Designing a minibinder against CDP-4-dehydro-6-deoxyglucose reductase/toluene monooxygenase electron transfer component

An exposed β-strand poses a chemical problem: water already satisfies its backbone hydrogen bonds, so a binder must replace that water while fitting its side chains to the surrounding surface. The site here was such a strand, with neighboring loops, on the Chromatiaceae CDP-4-dehydro-6-deoxyglucose reductase/toluene monooxygenase electron transfer component.

Target sequence, possibly one domain of the protein: MNFKIEILPDGPTFTAESGETVLRAALRQAVELPNGCRSGHCGACAVTLKGGMIHYPSGMIEALHGQPAGTCLTCQAVAHSDLAIEIGPPPTLTL

Starting minibinder, 92 residues: GSKSKAIEIAVFDPENGVYVDLRAILDENGILTIILQIIDENGRPRRRMQVVLPIRELERWARERRRLLREYLGDRADDFLRVFLEEVRELQ

Computed backbone of the complex, before any changes:
């Protein structure tokens, strides 16, 4: 089963296979996403989840804690629905 | 024990403007800790709750929690709970 992932506002769309991390799907399809260690330790892959459901198969990810609500660590997150994401971590406060 | 297994799932529902996070930690004795957090789109917490229960009570917990989750996620609550139950059962 494949899920469609849209990068907002006007970014490309790509697809993730069942069990495939969001980052791996993007890289396989030559879609650029921020990344670094790709292991969930550094947080460089953080983007903002704007819609849909994700799962972290490796359990609770240390780099996710301390990030704002809505953070999606694409190097570890697996889609469980079509997703909408936005590059950059979520803001903690908006004026 | 010293060994436990965990999962975390999350959903953002743009129609209701909420982020919902569910964490589950299963210890070696079959005791499940469930942490539910509901946060609005501005990062303000709306609900936080934690429960500890034997894993055999998981489906009872889900039936009881369904009403709360429907309040925030509407029709998406059932799919969210279904995925959570599947992932927790795979920890066994």
């Amino acid at each position: 089963m494949n899920f469609k992932i849209e990068i907002l506002p006007d970014g490309p769309t790509f697809t993730a296979e069942s069990g495939e991390t969001v980052l791996r799907a993007a890289l396989r399809q030559a879609v650029e996403l921020p990344n670094g260690c790709r292991s969930g330790h550094c947080g460089a892959c953080a983007v903002t989840l704007k819609g849909g459901m994700i799962h972290y198969p490796s359990g609770m990810i240390e780099a996710l804690h301390g990030q704002p609500a809505g953070t999606c660590l694409t190097c570890q997150a697996v889609a469980h629905s079509d997703l909408a994401i936005e590059i950059g971590p979520p803001p903690t406060l908006t004026l | 024990g010293s060994k436990s297994k965990a999962i975390e799932i999350a959903v953002f529902d743009p129609e209701n403007g909420v982020y919902v996070d569910l964490r589950a930690i299963l210890d070696e004795n079959g005791i499940l800790t469930i942490i539910l957090q509901i946060i609005d789109e501005n990062g303000r917490p709306r609900r936080r709750m934690q429960v500890v229960l034997p894993i055999r009570e998981l489906e009872r917990w889900a039936r009881e929690r369904r009403r709360l989750l429907r309040e925030y996620l509407g029709d998406r609550a059932d799919d969210f709970l279904r995925v959570f139950l599947e992932e927790v059962r795979e920890l066994q």

Every structure, gain and loss described here was computed rather than measured. The binder's first strand paired with the backbone of target G52, I54 and Y56, while its other strands and second helix made flanking contacts. Each mutant was built from the running best, initially this starting design, and compared with it. All changes were made in the binder.

The first mutant combined A10V, V11H, F12L and E87L. Binder A10 and F12 had paired with target I54 and G52, V11 had touched target G52 and M53, and E87 had hydrogen-bonded to target H55. The mutant was predicted to bind more weakly. It could not be placed reliably on the target, leaving the cause unclear.

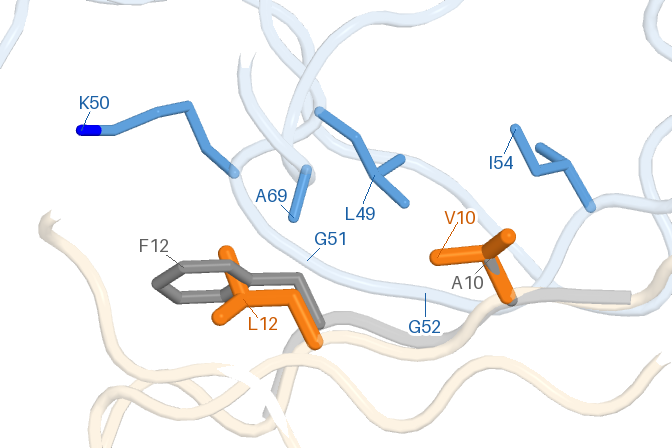
F12L and A10V, with old side chains gray and new ones orange, near target L49, K50, G51, G52 and I54 in blue. The close-ups each come from a single predicted structure, whose polar contacts are dashed; the text counts only contacts that most of the models share.

Next came E8D, I9F, R23E and I39L, whose original residues had contacted target Y56, H55, M60 and A69, respectively. A large loss was predicted. No dependable binding arrangement emerged, so no particular contact could be blamed.

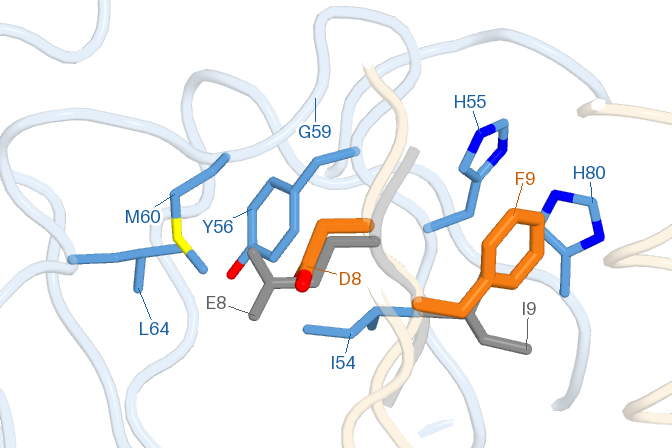
E8D and I9F near target H55, Y56, M60 and L64.

The third mutant carried I9N, Y19E and E87D. Binder I9 and E87 had both met target H55, and binder Y19 had covered target A69 and G70. The calculation strongly disfavored this set. Its placement was uncertain, though making two packing residues more polar may have raised the cost of shedding water.

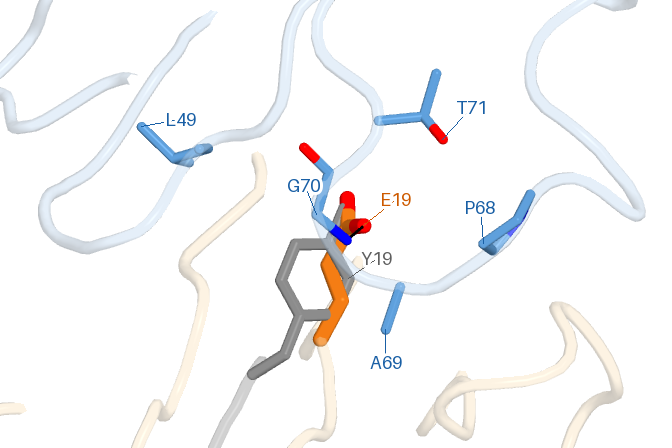
Y19E near target L49, A69 and G70.

E8M and E87H replaced two glutamates, the first paired with and resting against target Y56, the second hydrogen-bonded to target H55. This mutant was predicted to bind much more tightly and became the running best. Binder M8 kept the pairing and also reached target L64, while binder H87 lay against target H55 and hydrogen-bonded to target H80. Binder I9 and A10 gained packing against target M53 and I54, respectively. Flexible, nonpolar methionine plausibly suited the tyrosine and leucine surface better than a carboxylate, and histidine could bridge the two target rings, but neither change was tested alone.

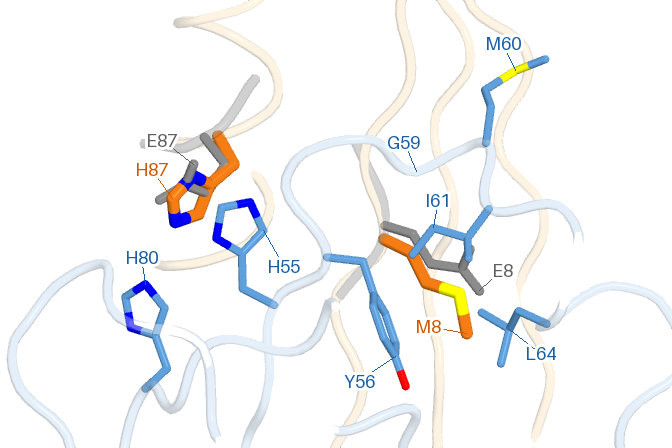
E8M and E87H near target H55, Y56, L64 and H80.

I7N and Y19L altered an isoleucine that had grazed target Y56, P57 and G59 and the tyrosine over target A69 and G70. The pair was predicted to be strongly deleterious. Binder N7 hydrogen-bonded to target H55 and binder L19 kept the tyrosine's partners, but binder A10 and F12 lost packing against target I54 and G51. The strand may have sat less snugly.

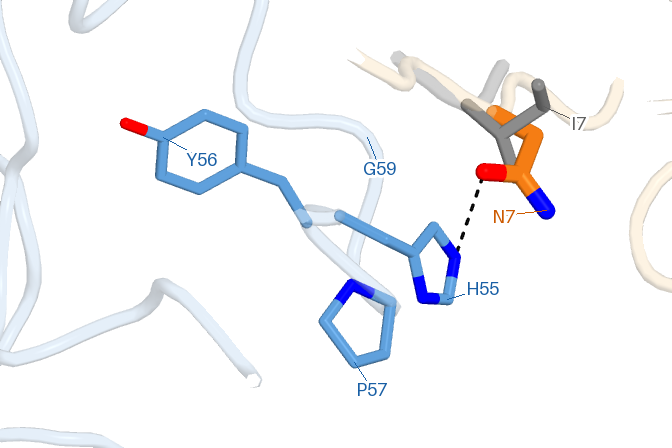
I7N near target H55, Y56, P57 and G59.

The sixth mutant combined M8I, A10I, R44G and H87Y. Binder M8 had touched target Y56 and L64, A10 target I54, and H87 target H55 and H80, while R44 had brushed target L93. The result was a predicted loss. Binder Y87 hydrogen-bonded to both histidines, but I8 traded target L64 for G59 and M60. The extra hydrogen bonding apparently did not offset other costs.

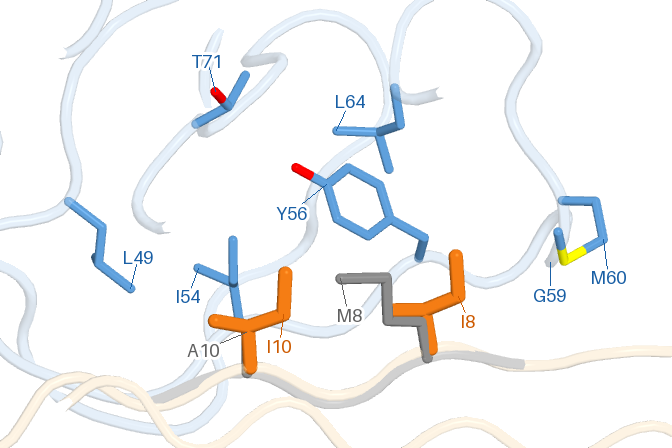
M8I and A10I near target I54, Y56, M60 and L64.

A6E, M8F, Y19F and D79H followed. Binder A6 had rested on target G59, M8 on target Y56 and L64, and Y19 on target A69 and G70, with D79 skimming target M53. Predicted binding was much weaker. Both phenylalanines kept the earlier partners, and binder E6 hydrogen-bonded to the backbone of target M60. However, binder H87 lost its hydrogen bond to target H80 and binder I9 left target M53, perhaps reflecting a shifted fit.

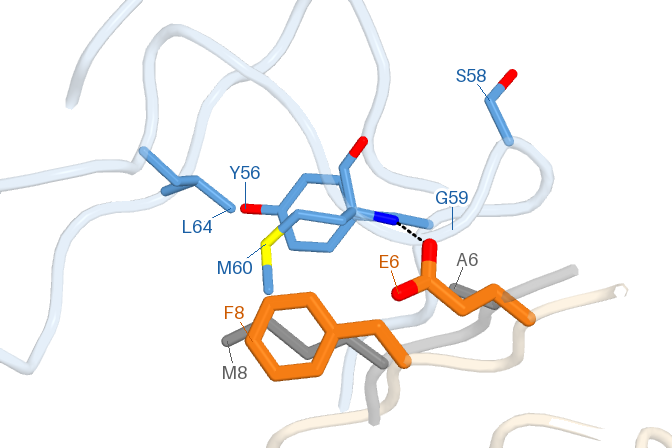
M8F and A6E near target Y56, G59, M60 and L64.

The eighth mutant introduced A6R, A10M, Y19L and R23L. The alanines had touched target G59 and I54, the tyrosine target A69 and G70, and the arginine nothing consistently. It was heavily disfavored by the calculation. Binder R6 reached target M60 and binder M10 reached target L49, added contacts that did not explain the result.

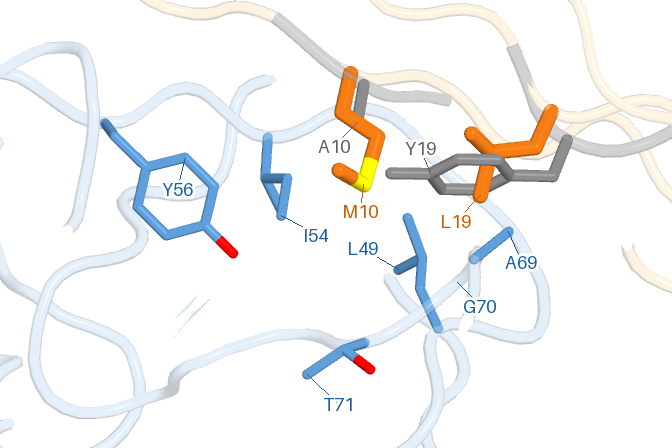
A10M and Y19L near target L49, I54, A69 and G70.

P14E and R23L replaced a loop proline lying against target G51 and the same unengaged arginine. The predicted loss was large. Binder E14 still met target G51, and binder L23 settled against target M60. Losing the proline's rigidity or adding negative charge may have mattered, but the contacts gave no clear answer.

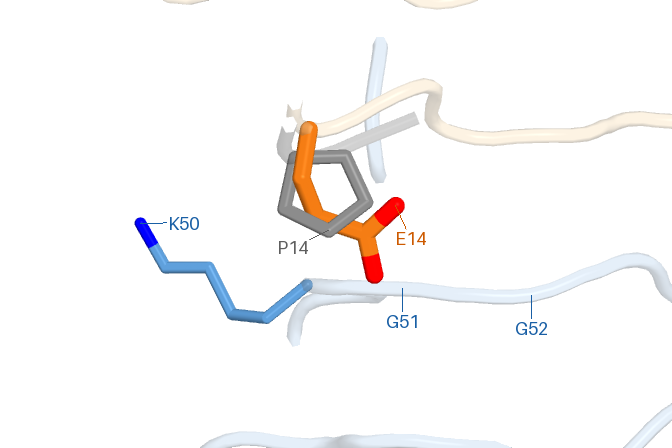
P14E near target K50, G51 and G52.

The tenth mutant paired F12W with H87Q. The phenylalanine had covered target L49, K50 and G51, and the histidine had bridged target H55 and H80. Together the changes were predicted to be deleterious. Binder W12 added a hydrogen bond to the backbone of target K50, while binder Q87 bonded to target H55 instead of H80. Either the bulkier ring or the missing histidine could have been responsible.

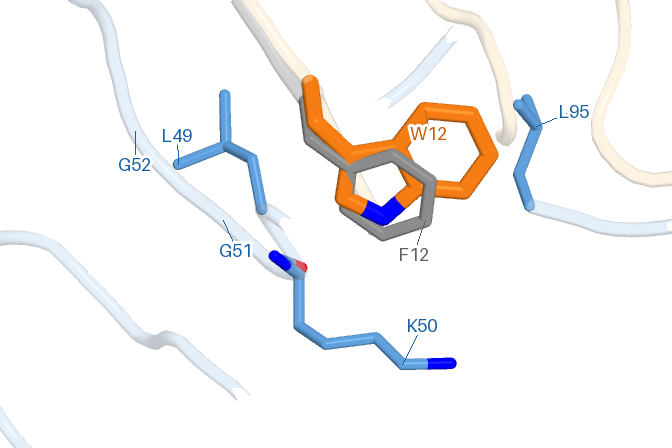
F12W near target L49, K50, G51 and G52.

S4L, A10S, F12N and H87A altered those same two residues, along with binder S4, which had no lasting partner, and A10, which had lain against target I54. The mutant was predicted to bind more weakly. Strand pairing survived, but binder A87 could not hydrogen-bond to target H80, and binder M8 lost target L64. Burying less nonpolar surface was one likely cost.

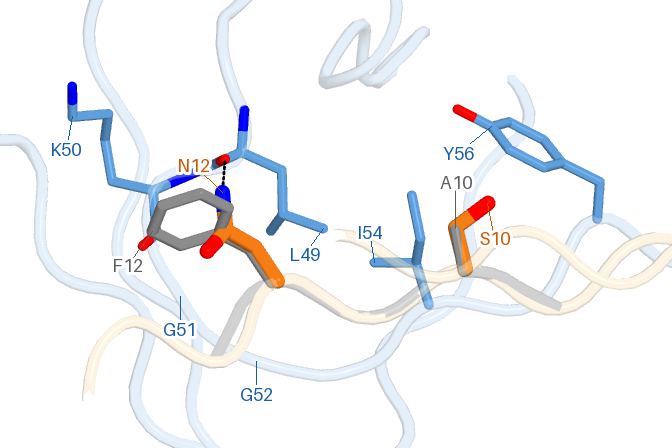
F12N and A10S near target L49, G51, G52 and I54.

The twelfth mutant carried I7M, A10S and H87N. The isoleucine had lightly touched target Y56, P57 and G59, the alanine had met target I54, and the histidine target H55 and H80. The calculation disfavored the combination. Binder M7 and N87 both engaged target H55, but the bond to target H80 disappeared. Polar serine may also have been a poor neighbor for target I54.

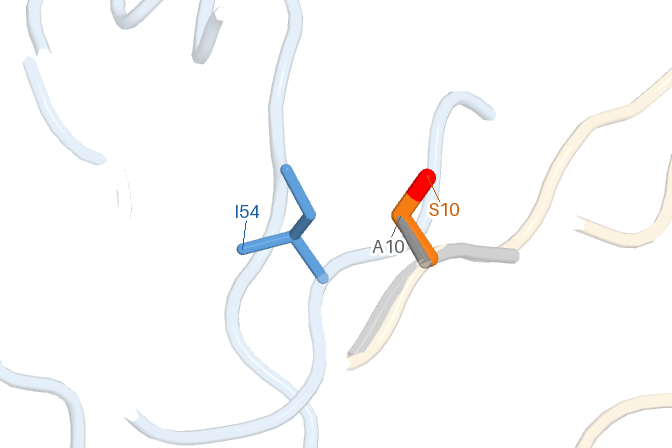
A10S beside target I54.

I7F, Y19M and R23W changed that lightly engaged isoleucine, the tyrosine over target A69 and G70, and the free arginine. A loss was predicted. Binder F7 reached target H55 and P57, M19 added target L49, and W23 met target M60, while I9 lost target M53. Wider peripheral contact may have come at the expense of central packing.

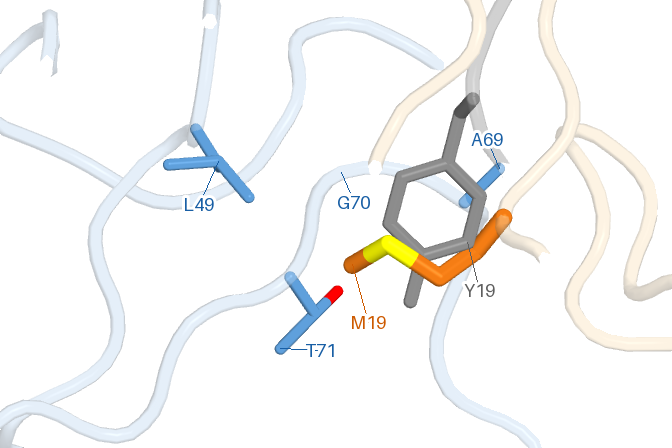
Y19M near target L49, A69, G70 and T71.

The fourteenth mutant combined I9V, V11M, D21S and D79A. Binder I9 had contacted target M53 and H55, and V11 target M53. Binder D21 had lacked a steady partner, and D79 had only grazed target M53. The set was predicted to be beneficial and became the running best. All four positions kept the same contacts, which therefore did not explain the gain. Removing two carboxylates or refining the fit around target M53 may have helped.

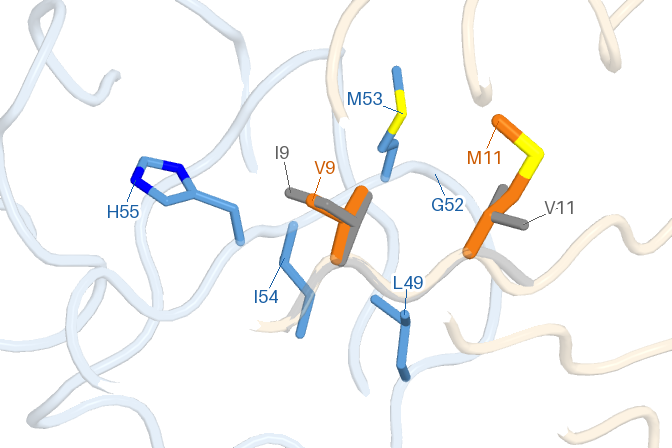
I9V and V11M near target G52, M53, I54 and H55.

A10P, Y19M and F80E came next. Binder A10 had paired with target I54, Y19 had covered target A69 and G70, and F80 had pressed against target M53. This mutant was predicted to bind far more weakly, and no reliable complex was obtained. Proline lacks the amide hydrogen used in strand pairing, and glutamate would put charge beside a methionine, so both were plausible culprits.

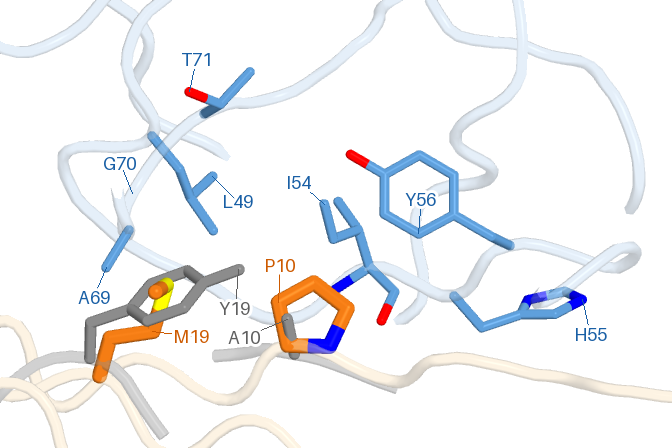
Y19M and A10P, overlaid on the earlier design's pose, near target L49, I54, A69 and G70.

I7M, A10L and I39S replaced residues that had contacted target P57, I54 and A69, respectively. The result was a predicted gain, and the changes were kept. Binder L10 preserved the pairing and packed against target L49 and I54, while binder Y19 gained packing and a backbone hydrogen bond at target L49. Binder M7 and S39 made only glancing contacts, P14 left target G51, and H87 left target H80. Better packing around target L49 may have outweighed these losses, although methionine at binder position 10 had also reached it in a disfavored combination.

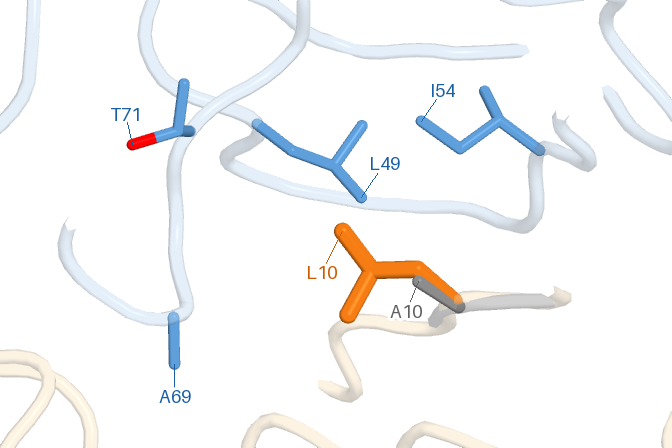
A10L near target L49, I54, A69 and T71.

That mutant was the best design overall, predicted to bind much more tightly than the start. It carried I7M, E8M, I9V, A10L, V11M, D21S, I39S, D79A and E87H.

Final sequence: GSKSKAMMVLMFDPENGVYVSLRAILDENGILTIILQISDENGRPRRRMQVVLPIRELERWARERRRLLREYLGDRADAFLRVFLEHVRELQ

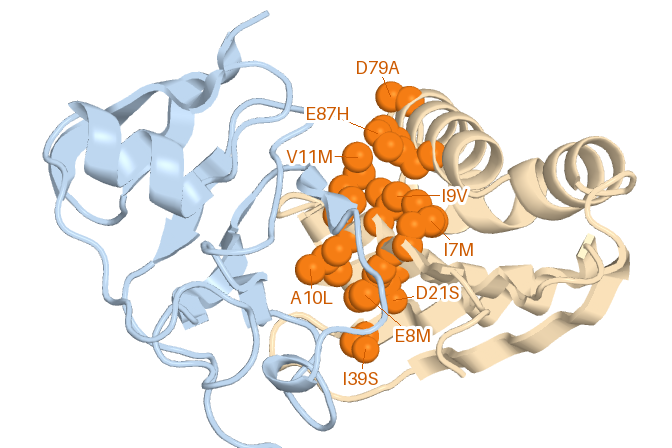
The final complex, with the target pale blue, the binder pale orange and side chains that differ from the start as orange spheres.

Because changes always came in groups, preferences at single positions remained inferences. The predictions favored a binder strand whose positions 6, 8, 10 and 12 paired with target G59, Y56, I54 and G52. Its preferred side chains were nonpolar: methionine at 8 against target Y56, leucine at 10 against target L49 and I54, and phenylalanine at 12 over target L49 to G51. Binder V9, M11, F80 and V83 surrounded target M53. Tyrosine suited binder position 19, beside target L49, A69 and G70, and histidine suited 87, against target H55, although its bond to target H80 was dispensable. The predictions disfavored every combination that replaced binder F12, Y19 or H87, introduced a glutamate, or put proline in the pairing strand, and extra contacts alone did not ensure a predicted gain.